# Side-chain replacements in an antibody Fv designed against SpoVG

The target was the putative septation protein SpoVG from Bacillota.

Target sequence: MKITDVRIRKIASEGKMKAIVSVTFENQFVVHDIKVIDGQNGLFIAMPSRKTPDGEFKDIAHPINSETRERLQQAILGEYEKVMQDSVDESMDFEEPLSPQELETSPVGSPVF

Starting Fv, numbered sequentially along each chain: VH: QVQLVQSGAEVKKPGASVKVSCKASGYIFGDADINWVRQAPGQGLEWMGWIDPGDGMTNYAQKVQGRVTMTADTSTSTAYMDLRSLRSDDTAVYYCAREDPTVDPWIISVWGQGTTVTVSS VL: DIVMTQTPLSLSVTPGQPASISCKSSQSLKDTLGVNYLYWYLQKPGQPPQLLIYKASNRASGVPDRFSGSGSGTDFTLKISRVEAEDVGIYYCMQMYGVSYTFGQGTKVEIK

Predicted complex (target, then binder):
């Protein structure tokens, strides 16, 4: 499944959540609200999630293997780093709370879902 | 058919606020961002910001940050732009515009008719 | 913000002759996948803007093939191969690469 577009929609100037991203696959399917998170061991991505009635957070879209997750993360973080070199600062107006996954400090080496 | 129909012209004094409405039809309102663009008399186009009606996320141009609030009411398929602390240089035609959901890139393609806001000094 | 600079700002064209408008950005509009987030709009007198070209070189639906866009990175061009009376108006380039979108100053195209 080919990544055909990576768009940095919003960049935060402060906090752990650094960017809101949309990714298009095969010029046919888009996933919105992927987040770039600054963890203790570096930047990582968090998939869009929804708070369930139980108060839990559940991803609404996610990679199902580590190879796909790594490709997606490299594409997104590569675009994020390029945009950050361009020194664009924007305020963020985001009212939805971060999920526990979005608040993680170091997901490196985490098992595949 | 996709349409964006805006509220009527407004005349305001400096220091007042204005709230322009943009009623959408012909598509699922939550599926596309609504952008606000203004144009002062005899001047070019100036992007003011966007709202995602699906979750209320907004992004504002730096020049109007702190004075603008963009909202959306999904029950009426209506977006709003509220501009506060008006100045004479806020006199402009205000457009709402929507992305084209049939095209891969985020493209501002369907425009409302415009709302003239006059701020008399 | 990314600054967009159009040249010329005004253009008088004999009907049937070509026209060319330049747009330069203060930084590259090209992403890591090679996509250029550059757009061209026409605002006819008394009307809202209408999209002509998206992602630098793609014509929007219903736009005549006499309109073409080209360029990459920081330098972009809109060409009209044969200007017609209905092409009169103000042409704007716009970028959506940055998180804040910006327009060029506009190029007024008139028939002489």
């Amino acid at each position: 499944m080919k990544i055909t577009d990576v768009r940095i929609r919003k960049i935060a100037s402060e906090g752990k959540m650094k960017a809101i991203v949309s990714v298009t696959f095969e010029n046919q399917f888009v996933v919105h609200d992927i987040k770039v998170i600054d963890g203790q061991n570096g930047l990582f991505i968090a998939m869009p999630s929804r708070k369930t009635p139980d108060g839990e957070f559940k991803d609404i879209a996610h990679p199902i293997n580590s190879e796909t997750r790594e490709r997606l993360q490299q594409a997104i973080l590569g675009e994020y780093e390029k945009v950050m070199q361009d020194s664009v600062d924007e305020s963020m107006d985001f009212e939805e709370p971060l999920s526990p996954q979005e608040l993680e400090t170091s997901p490196v080496g985490s098992p595949v879902f | 058919q996709v349409q964006l129909v805006q509220s009527g012209a407004e005349v305001k004094k400096p220091g007042a606020s204005v709230k322009v409405s943009c009623k959408a039809s012909g598509y699922i309102f939550g599926d596309a961002d609504i952008n606000w663009v203004r144009q002062a008399p005899g001047q070019g186009l100036e992007w003011m910001g966007w709202i995602d009606p699906g979750d209320g996320m907004t992004n504002y141009a730096q020049k109007v940050q702190g004075r603008v609030t963009m909202t959306a009411d999904t029950s009426t398929s209506t977006a709003y732009m509220d501009l506060r602390s008006l100045r004479s240089d806020d006199t402009a035609v205000y457009y709402c515009a929507r992305e084209d959901p049939t095209v891969d890139p985020w493209i501002i393609s369907v425009w409302g008719q415009g709302t003239t806001v006059t701020v008399s000094s | 913000d990314i600054v967009m600079t159009q040249t010329p700002l005004s253009l008088s064209v004999t009907p049937g002759q070509p026209a060319s408008i330049s747009c330069k950005s203060s930084q590259s509009l090209k992403d890591t996948l090679g996509v250029n987030y550059l757009y061209w709009y026409l605002q006819k007198p008394g009307q809202p803007p209408q999209l002509l070209i998206y992602k630098a070189s793609n014509r929007a639906s219903g736009v005549p093939d006499r309109f073409s866009g080209s360029g990459s990175g920081t330098d972009f061009t809109l060409k009209i191969s044969r200007v017609e009376a209905e092409d009169v108006g103000i042409y704007y380039c716009m970028q959506m690469y940055g998180v804040s979108y910006t327009f060029g100053q506009g190029t007024k195209v008139e028939i002489k």

All structures and binding outcomes were predicted in silico, and none was measured.

## 1. Light T32->V + light Y101->P

The model indicated that light T32->V + light Y101->P greatly weakened the interface relative to the starting Fv, which served as the baseline. Light T32 in CDR-L1 had made two hydrogen bonds to target E79, one through the backbone, and had rested against target E79 and K82. Light Y101 in CDR-L3 had hydrogen-bonded to target R7.

Each replacement removed a hydroxyl group, so lost hydrogen bonding was a plausible cause. However, the design could not be placed reliably on the target, and the two effects could not be separated. Neither replacement was kept.

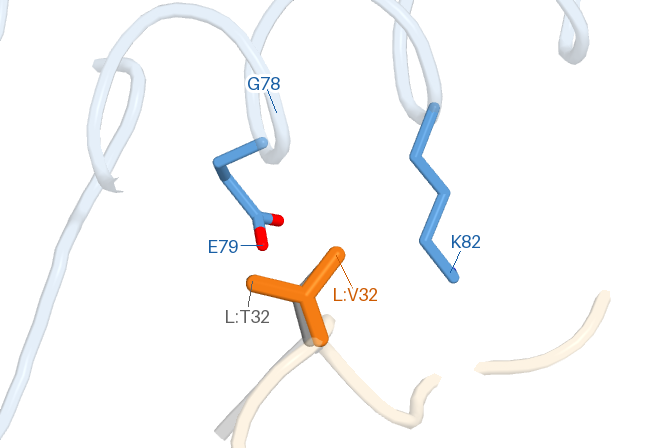
Light T32->V overlaid on the baseline pose, with the old side chain in gray, the new one in orange and target G78, E79 and K82 in blue. Throughout, dashed lines are the polar contacts of just the one model drawn; the discussion ignores those that don't recur across predictions.

## 2. Heavy W106->D + light D31->H

With heavy W106->D + light D31->H, affinity was expected to decrease. Heavy W106 in CDR-H3 had lain against target R7, S22 and V30, while light D31 in CDR-L1 had sat near the like charges of target D5 and E79.

No dependable pose emerged. Exchanging a broad ring for a small carboxylate may have cost packing, or histidine may have fitted poorly despite removing a negative charge. The baseline was unchanged.

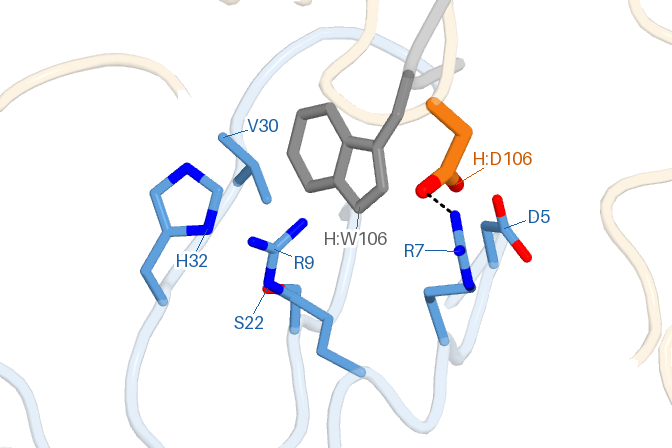
Heavy W106->D beside target D5, R7, R9, S22, V30 and H32.

## 3. Heavy T102->N + light Y101->P

The affinity of the heavy T102->N + light Y101->P design was estimated to be close to that of the baseline. Heavy position 102 in CDR-H3 made no persistent target contact with either side chain. Proline at light 101 gave up the hydrogen bond to target R7, while light D31 gained packing against target E79 and light Y97 against target D86.

The tyrosine's hydrogen bond therefore appeared dispensable, which made light T32->V the likelier source of the loss in design 1. Neither replacement was carried forward.

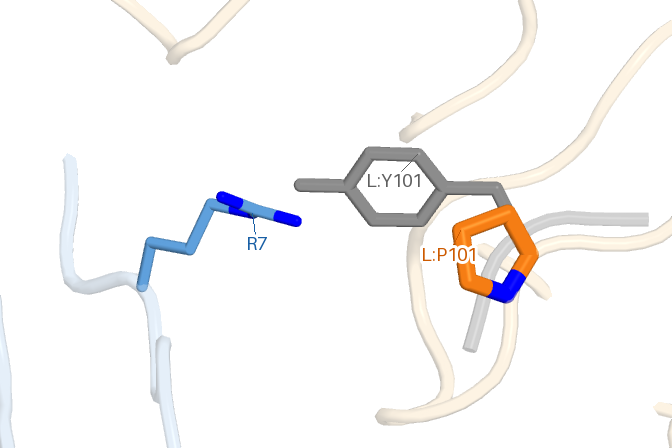
Light Y101->P beside target R7.

## 4. Light M96->Q + light Y101->P

According to the model, light M96->Q + light Y101->P left the interface about as strong as before. Light M96 in CDR-L3 had made a backbone hydrogen bond to target R7, whereas glutamine only grazed that residue, and proline again gave up the bond made by light Y101.

Heavy E99, however, gained a salt bridge to target R7, which may have compensated. Light D31 took over from light T32 in packing against target E79, and light Y37 gained packing against target D5. The baseline was retained.

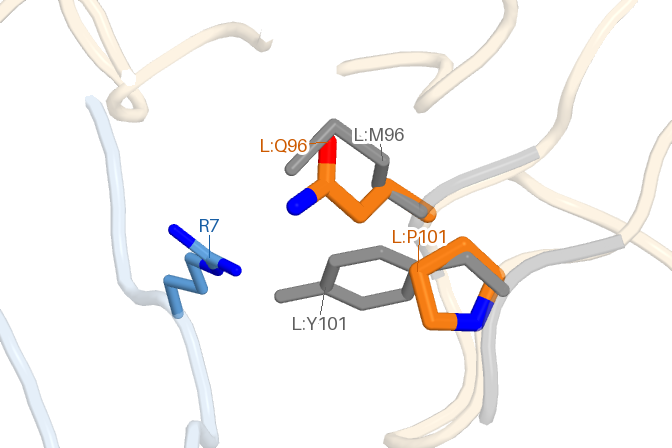
Light M96->Q + light Y101->P near target R7, with the earlier binder overlaid on the new pose.

## 5. Heavy W106->Y + light S100->H

Following heavy W106->Y + light S100->H, affinity was predicted to fall. Heavy W106 had covered target R7, S22 and V30, whereas light S100 in CDR-L3 had made only marginal contact with target E90.

The new complex was too uncertain to interpret. Keeping an aromatic ring at heavy 106 was not enough in this pair, but either the smaller ring or the bulkier histidine could have been responsible. Both replacements were discarded.

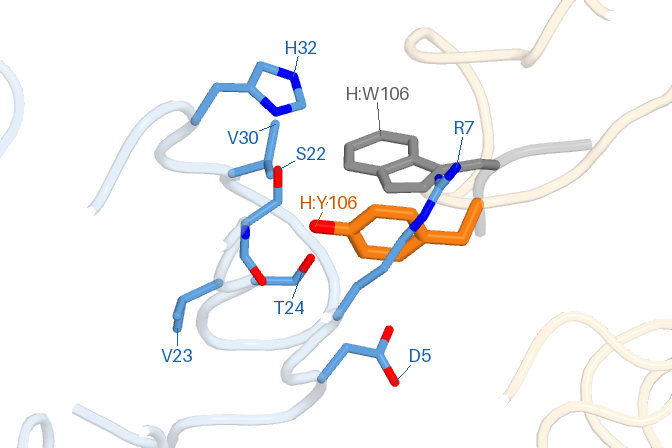
Heavy W106->Y with nearby target residues, including R7, S22, T24, V30 and H32.

## 6. Light T32->N + light K55->E

The estimated affinity of the light T32->N + light K55->E design was far lower than that of the baseline. Light K55 in CDR-L2 had formed a salt bridge with target D5, and glutamate would be expected to turn that attraction into repulsion. Asparagine at light 32 remained polar but may not have reproduced threonine's fit against target E79 and K82.

Without a reliable pose, both explanations remained inferences. The baseline stood.

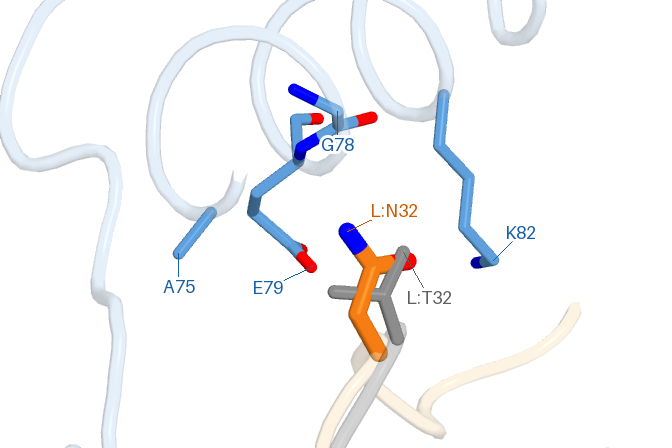
Light T32->N overlaid on the baseline pose, near target A75, G78, E79 and K82.

## 7. Light T32->H + light V99->W

In the model, light T32->H + light V99->W severely weakened the interface. Light V99 in CDR-L3 had nestled against target I11 and E90, and light T32 against target E79 and K82.

Both replacements put a ring where a small branched side chain had been, so crowding was possible, although no credible binding mode was found to confirm it. All three pairs that altered light T32 had fared very poorly, which implicated the position without isolating it. The design was set aside.

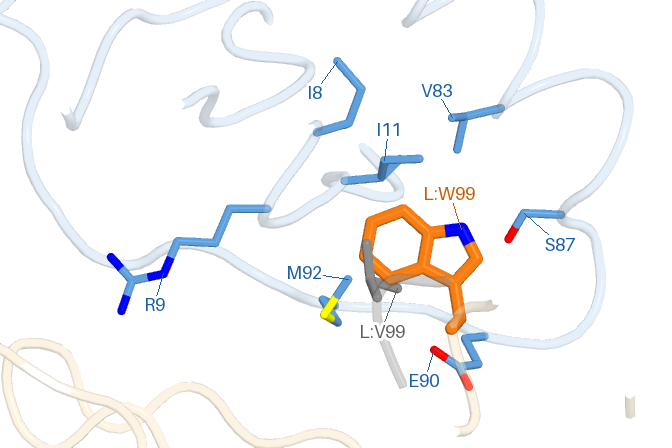
Light V99->W with surrounding target residues, including I11, V83, S87, E90 and M92.

## 8. Light L33->H

With light L33->H, affinity was expected to drop sharply. Light L33 in CDR-L1 had packed along target I3, T4 and D5, and the histidine design had no well-defined pose.

Because this replacement was made alone, the loss could be assigned to it. A flexible aliphatic side chain probably suited this stretch of the target better than a flat, polar ring. Leucine was kept.

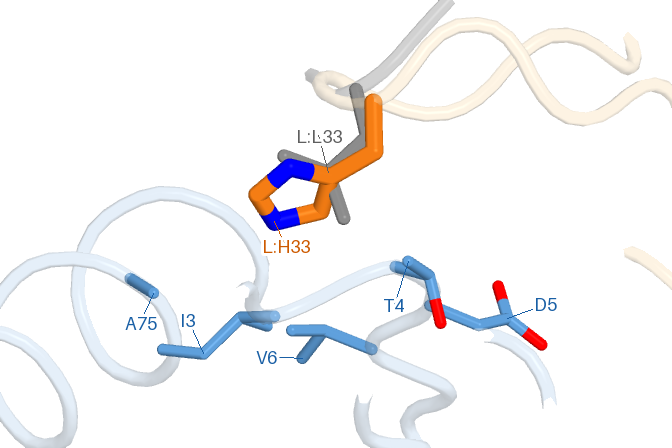
Light L33->H beside target I3, T4, D5, V6 and A75.

## 9. Light V99->L

The model indicated that light V99->L strengthened the interface. Valine had touched target I11 and E90, whereas leucine packed against target I11 alone, so the contacts did not by themselves explain the gain.

The longer aliphatic side chain may have fitted the isoleucine more closely, without the bulk of the tryptophan in design 7. This design became the baseline.

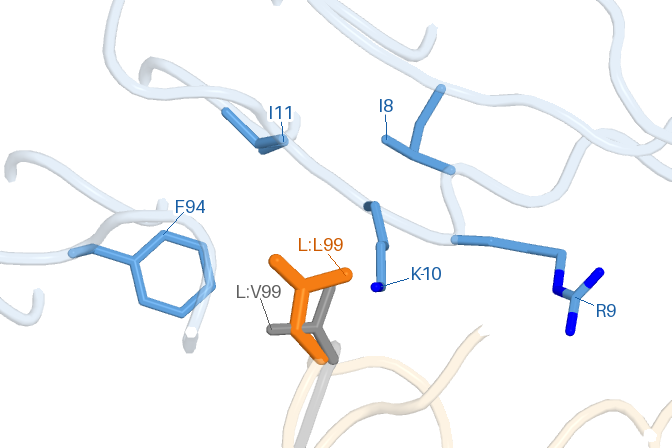
Light V99->L near target I8, R9, K10, I11 and F94, with the earlier binder overlaid on the new pose.

## 10. Light D31->N

On addition of light D31->N, affinity was predicted to increase. The aspartate had sat close to two acidic target residues, D5 and E79. Asparagine instead hydrogen-bonded to target D5 and the backbone of target V6, and packed against target E79. Further packing appeared between heavy W106 and target H32, light V35 and target D5, and light Y37 and target R7.

The amide probably helped by removing repulsion and supplying a hydrogen-bond donor with almost no change in size. It joined light V99->L in the baseline.

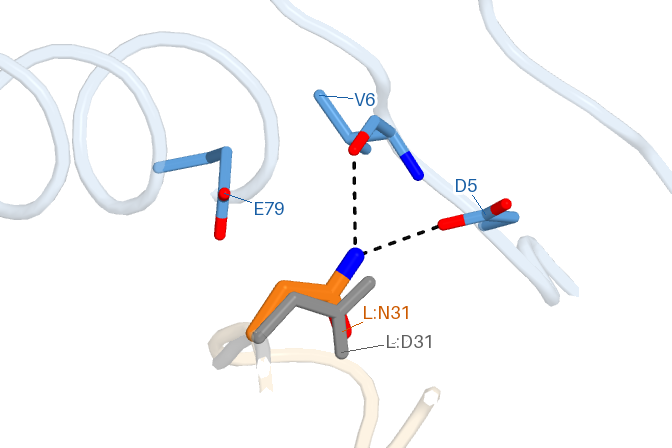
Light D31->N beside target D5, V6 and E79.

## 11. Heavy W106->N

The affinity of the heavy W106->N design was estimated to be similar to that of the baseline. Tryptophan had spanned target R7, R9, S22 and H32, whereas asparagine engaged only target R7, through packing and a hydrogen bond. The pose shifted, bringing heavy M57 against target F94 and heavy P105 against target H32, while heavy D52 lost a salt bridge to target R9.

The new contacts apparently offset the losses, suggesting that a large ring was not essential here. The baseline kept its tryptophan.

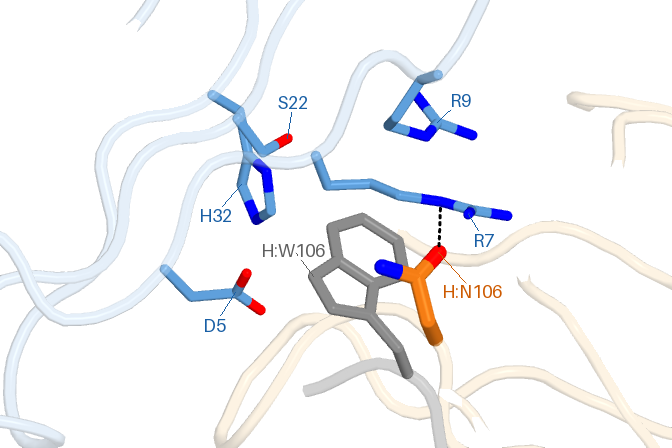
Heavy W106->N beside target D5, R7, R9, S22 and H32.

## 12. Light Y97->R + light G98->R

According to the model, light Y97->R + light G98->R made the interface stronger. In CDR-L3, light Y97 had hydrogen-bonded to target K82 and D86 and packed against the latter, while light G98 had scarcely reached target R7. Light R97 now formed a salt bridge with target E79, and light R98 formed another with target D86 while lying against target E90. Heavy W50 and M57 gained packing against target M92, although heavy D55 came near the like charge of target E96.

Charge complementarity with the acidic residues of the target helix was the likely benefit, but neither arginine could be credited alone. Both entered the baseline.

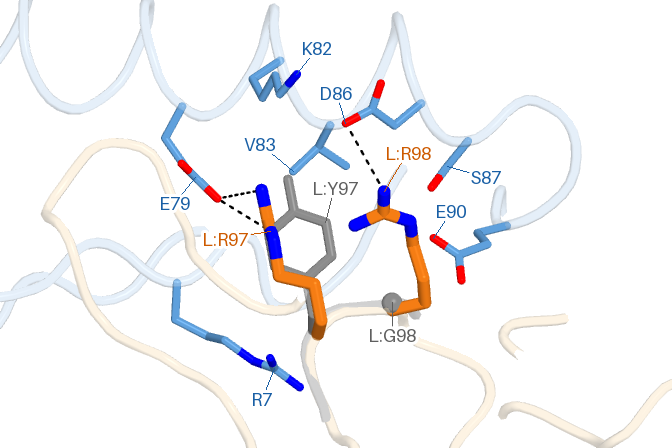
Light Y97->R + light G98->R with nearby target residues, including R7, E79, K82, D86 and E90.

## 13. Heavy P101->H

With heavy P101->H, affinity was expected to stay about the same. This CDR-H3 proline had only brushed target H32, whereas histidine made a hydrogen bond to target R9 and a backbone hydrogen bond to target H32.

Elsewhere, heavy D55 no longer lay near target E96, but packing was lost between heavy D52 and target K10 and between heavy P105 and target V30. The gains and losses seemed to cancel, and the replacement was not adopted.

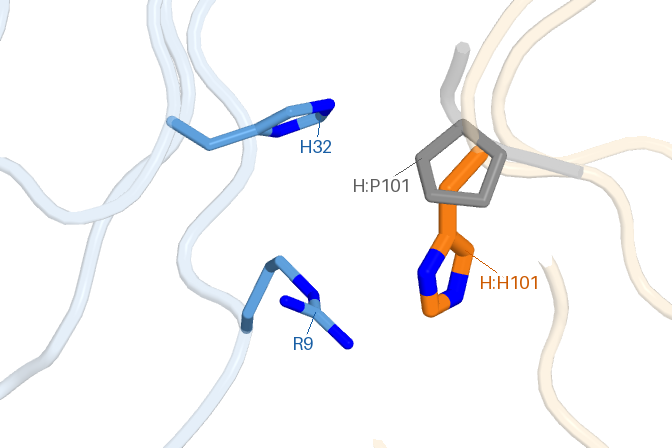
Heavy P101->H beside target R9 and H32.

## 14. Heavy W106->L + light Y37->Q

The affinity of the heavy W106->L + light Y37->Q design was estimated to be far below that of the baseline. Leucine retained tryptophan's contacts with target R7, R9, S22 and H32. Glutamine at light 37 in CDR-L1 kept the hydrogen bond to target D5 but lost tyrosine's packing against target R7.

These modest changes did not fully explain so large a drop. Aromatic rings pack well against arginine, so removing both rings beside target R7 may have cost more than removing one had in design 11. Neither replacement was tested alone, and neither was kept.

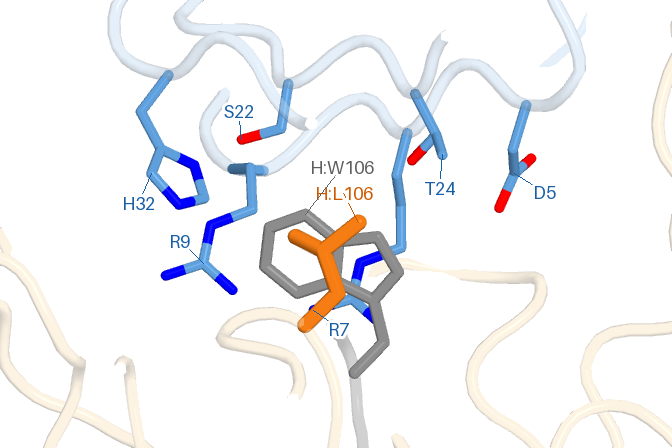
Heavy W106->L beside target D5, R7, R9, S22, T24 and H32.

## Resulting design and target preferences

Design 12 was the best overall, carrying light D31->N + light Y97->R + light G98->R + light V99->L. Its interface was modelled with confidence, and its predicted binding was far better than that of the starting Fv.

Final Fv: VH: QVQLVQSGAEVKKPGASVKVSCKASGYIFGDADINWVRQAPGQGLEWMGWIDPGDGMTNYAQKVQGRVTMTADTSTSTAYMDLRSLRSDDTAVYYCAREDPTVDPWIISVWGQGTTVTVSS VL: DIVMTQTPLSLSVTPGQPASISCKSSQSLKNTLGVNYLYWYLQKPGQPPQLLIYKASNRASGVPDRFSGSGSGTDFTLKISRVEAEDVGIYYCMQMRRLSYTFGQGTKVEIK

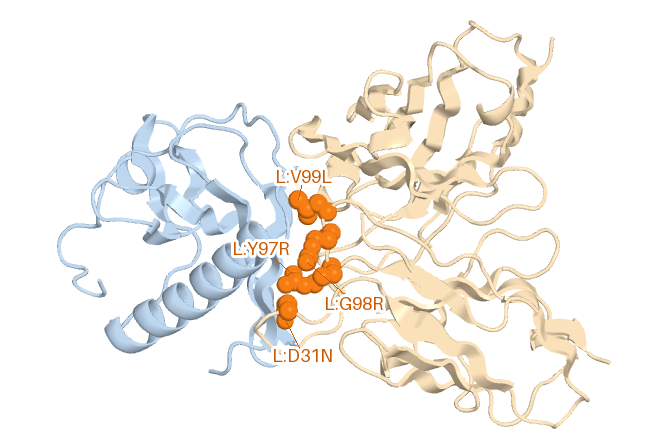
The whole final complex, with the target in pale blue, the binder in pale orange and the side chains that differ from the start as orange spheres.

The predictions favored a light chain that complemented the target's acidic residues. This meant a neutral hydrogen-bond donor at light 31, facing target D5 and V6, and arginines at light 97 and 98, facing target E79 and D86. They also favored leucine at light 33, along target D5 and V6, and at light 99, against target I11. Light T32, Y37 and K55 appeared worth preserving for their hydroxyl, aromatic ring and positive charge, respectively, although that evidence came only from paired replacements.

On the heavy chain, the modelled interface included salt bridges from D33, D52 and D55 to target R9 or K10, and packing of heavy W50, M57 and N59 against target M92, but none of these positions was varied. Heavy 106 accepted either tryptophan or asparagine against target R7.

The predictions disfavored a negative charge at light 31 and histidine at light 33. With less certainty, they also argued against replacing light T32, reversing the charge at light 55, or removing the aromatic rings at heavy 106 and light 37 together.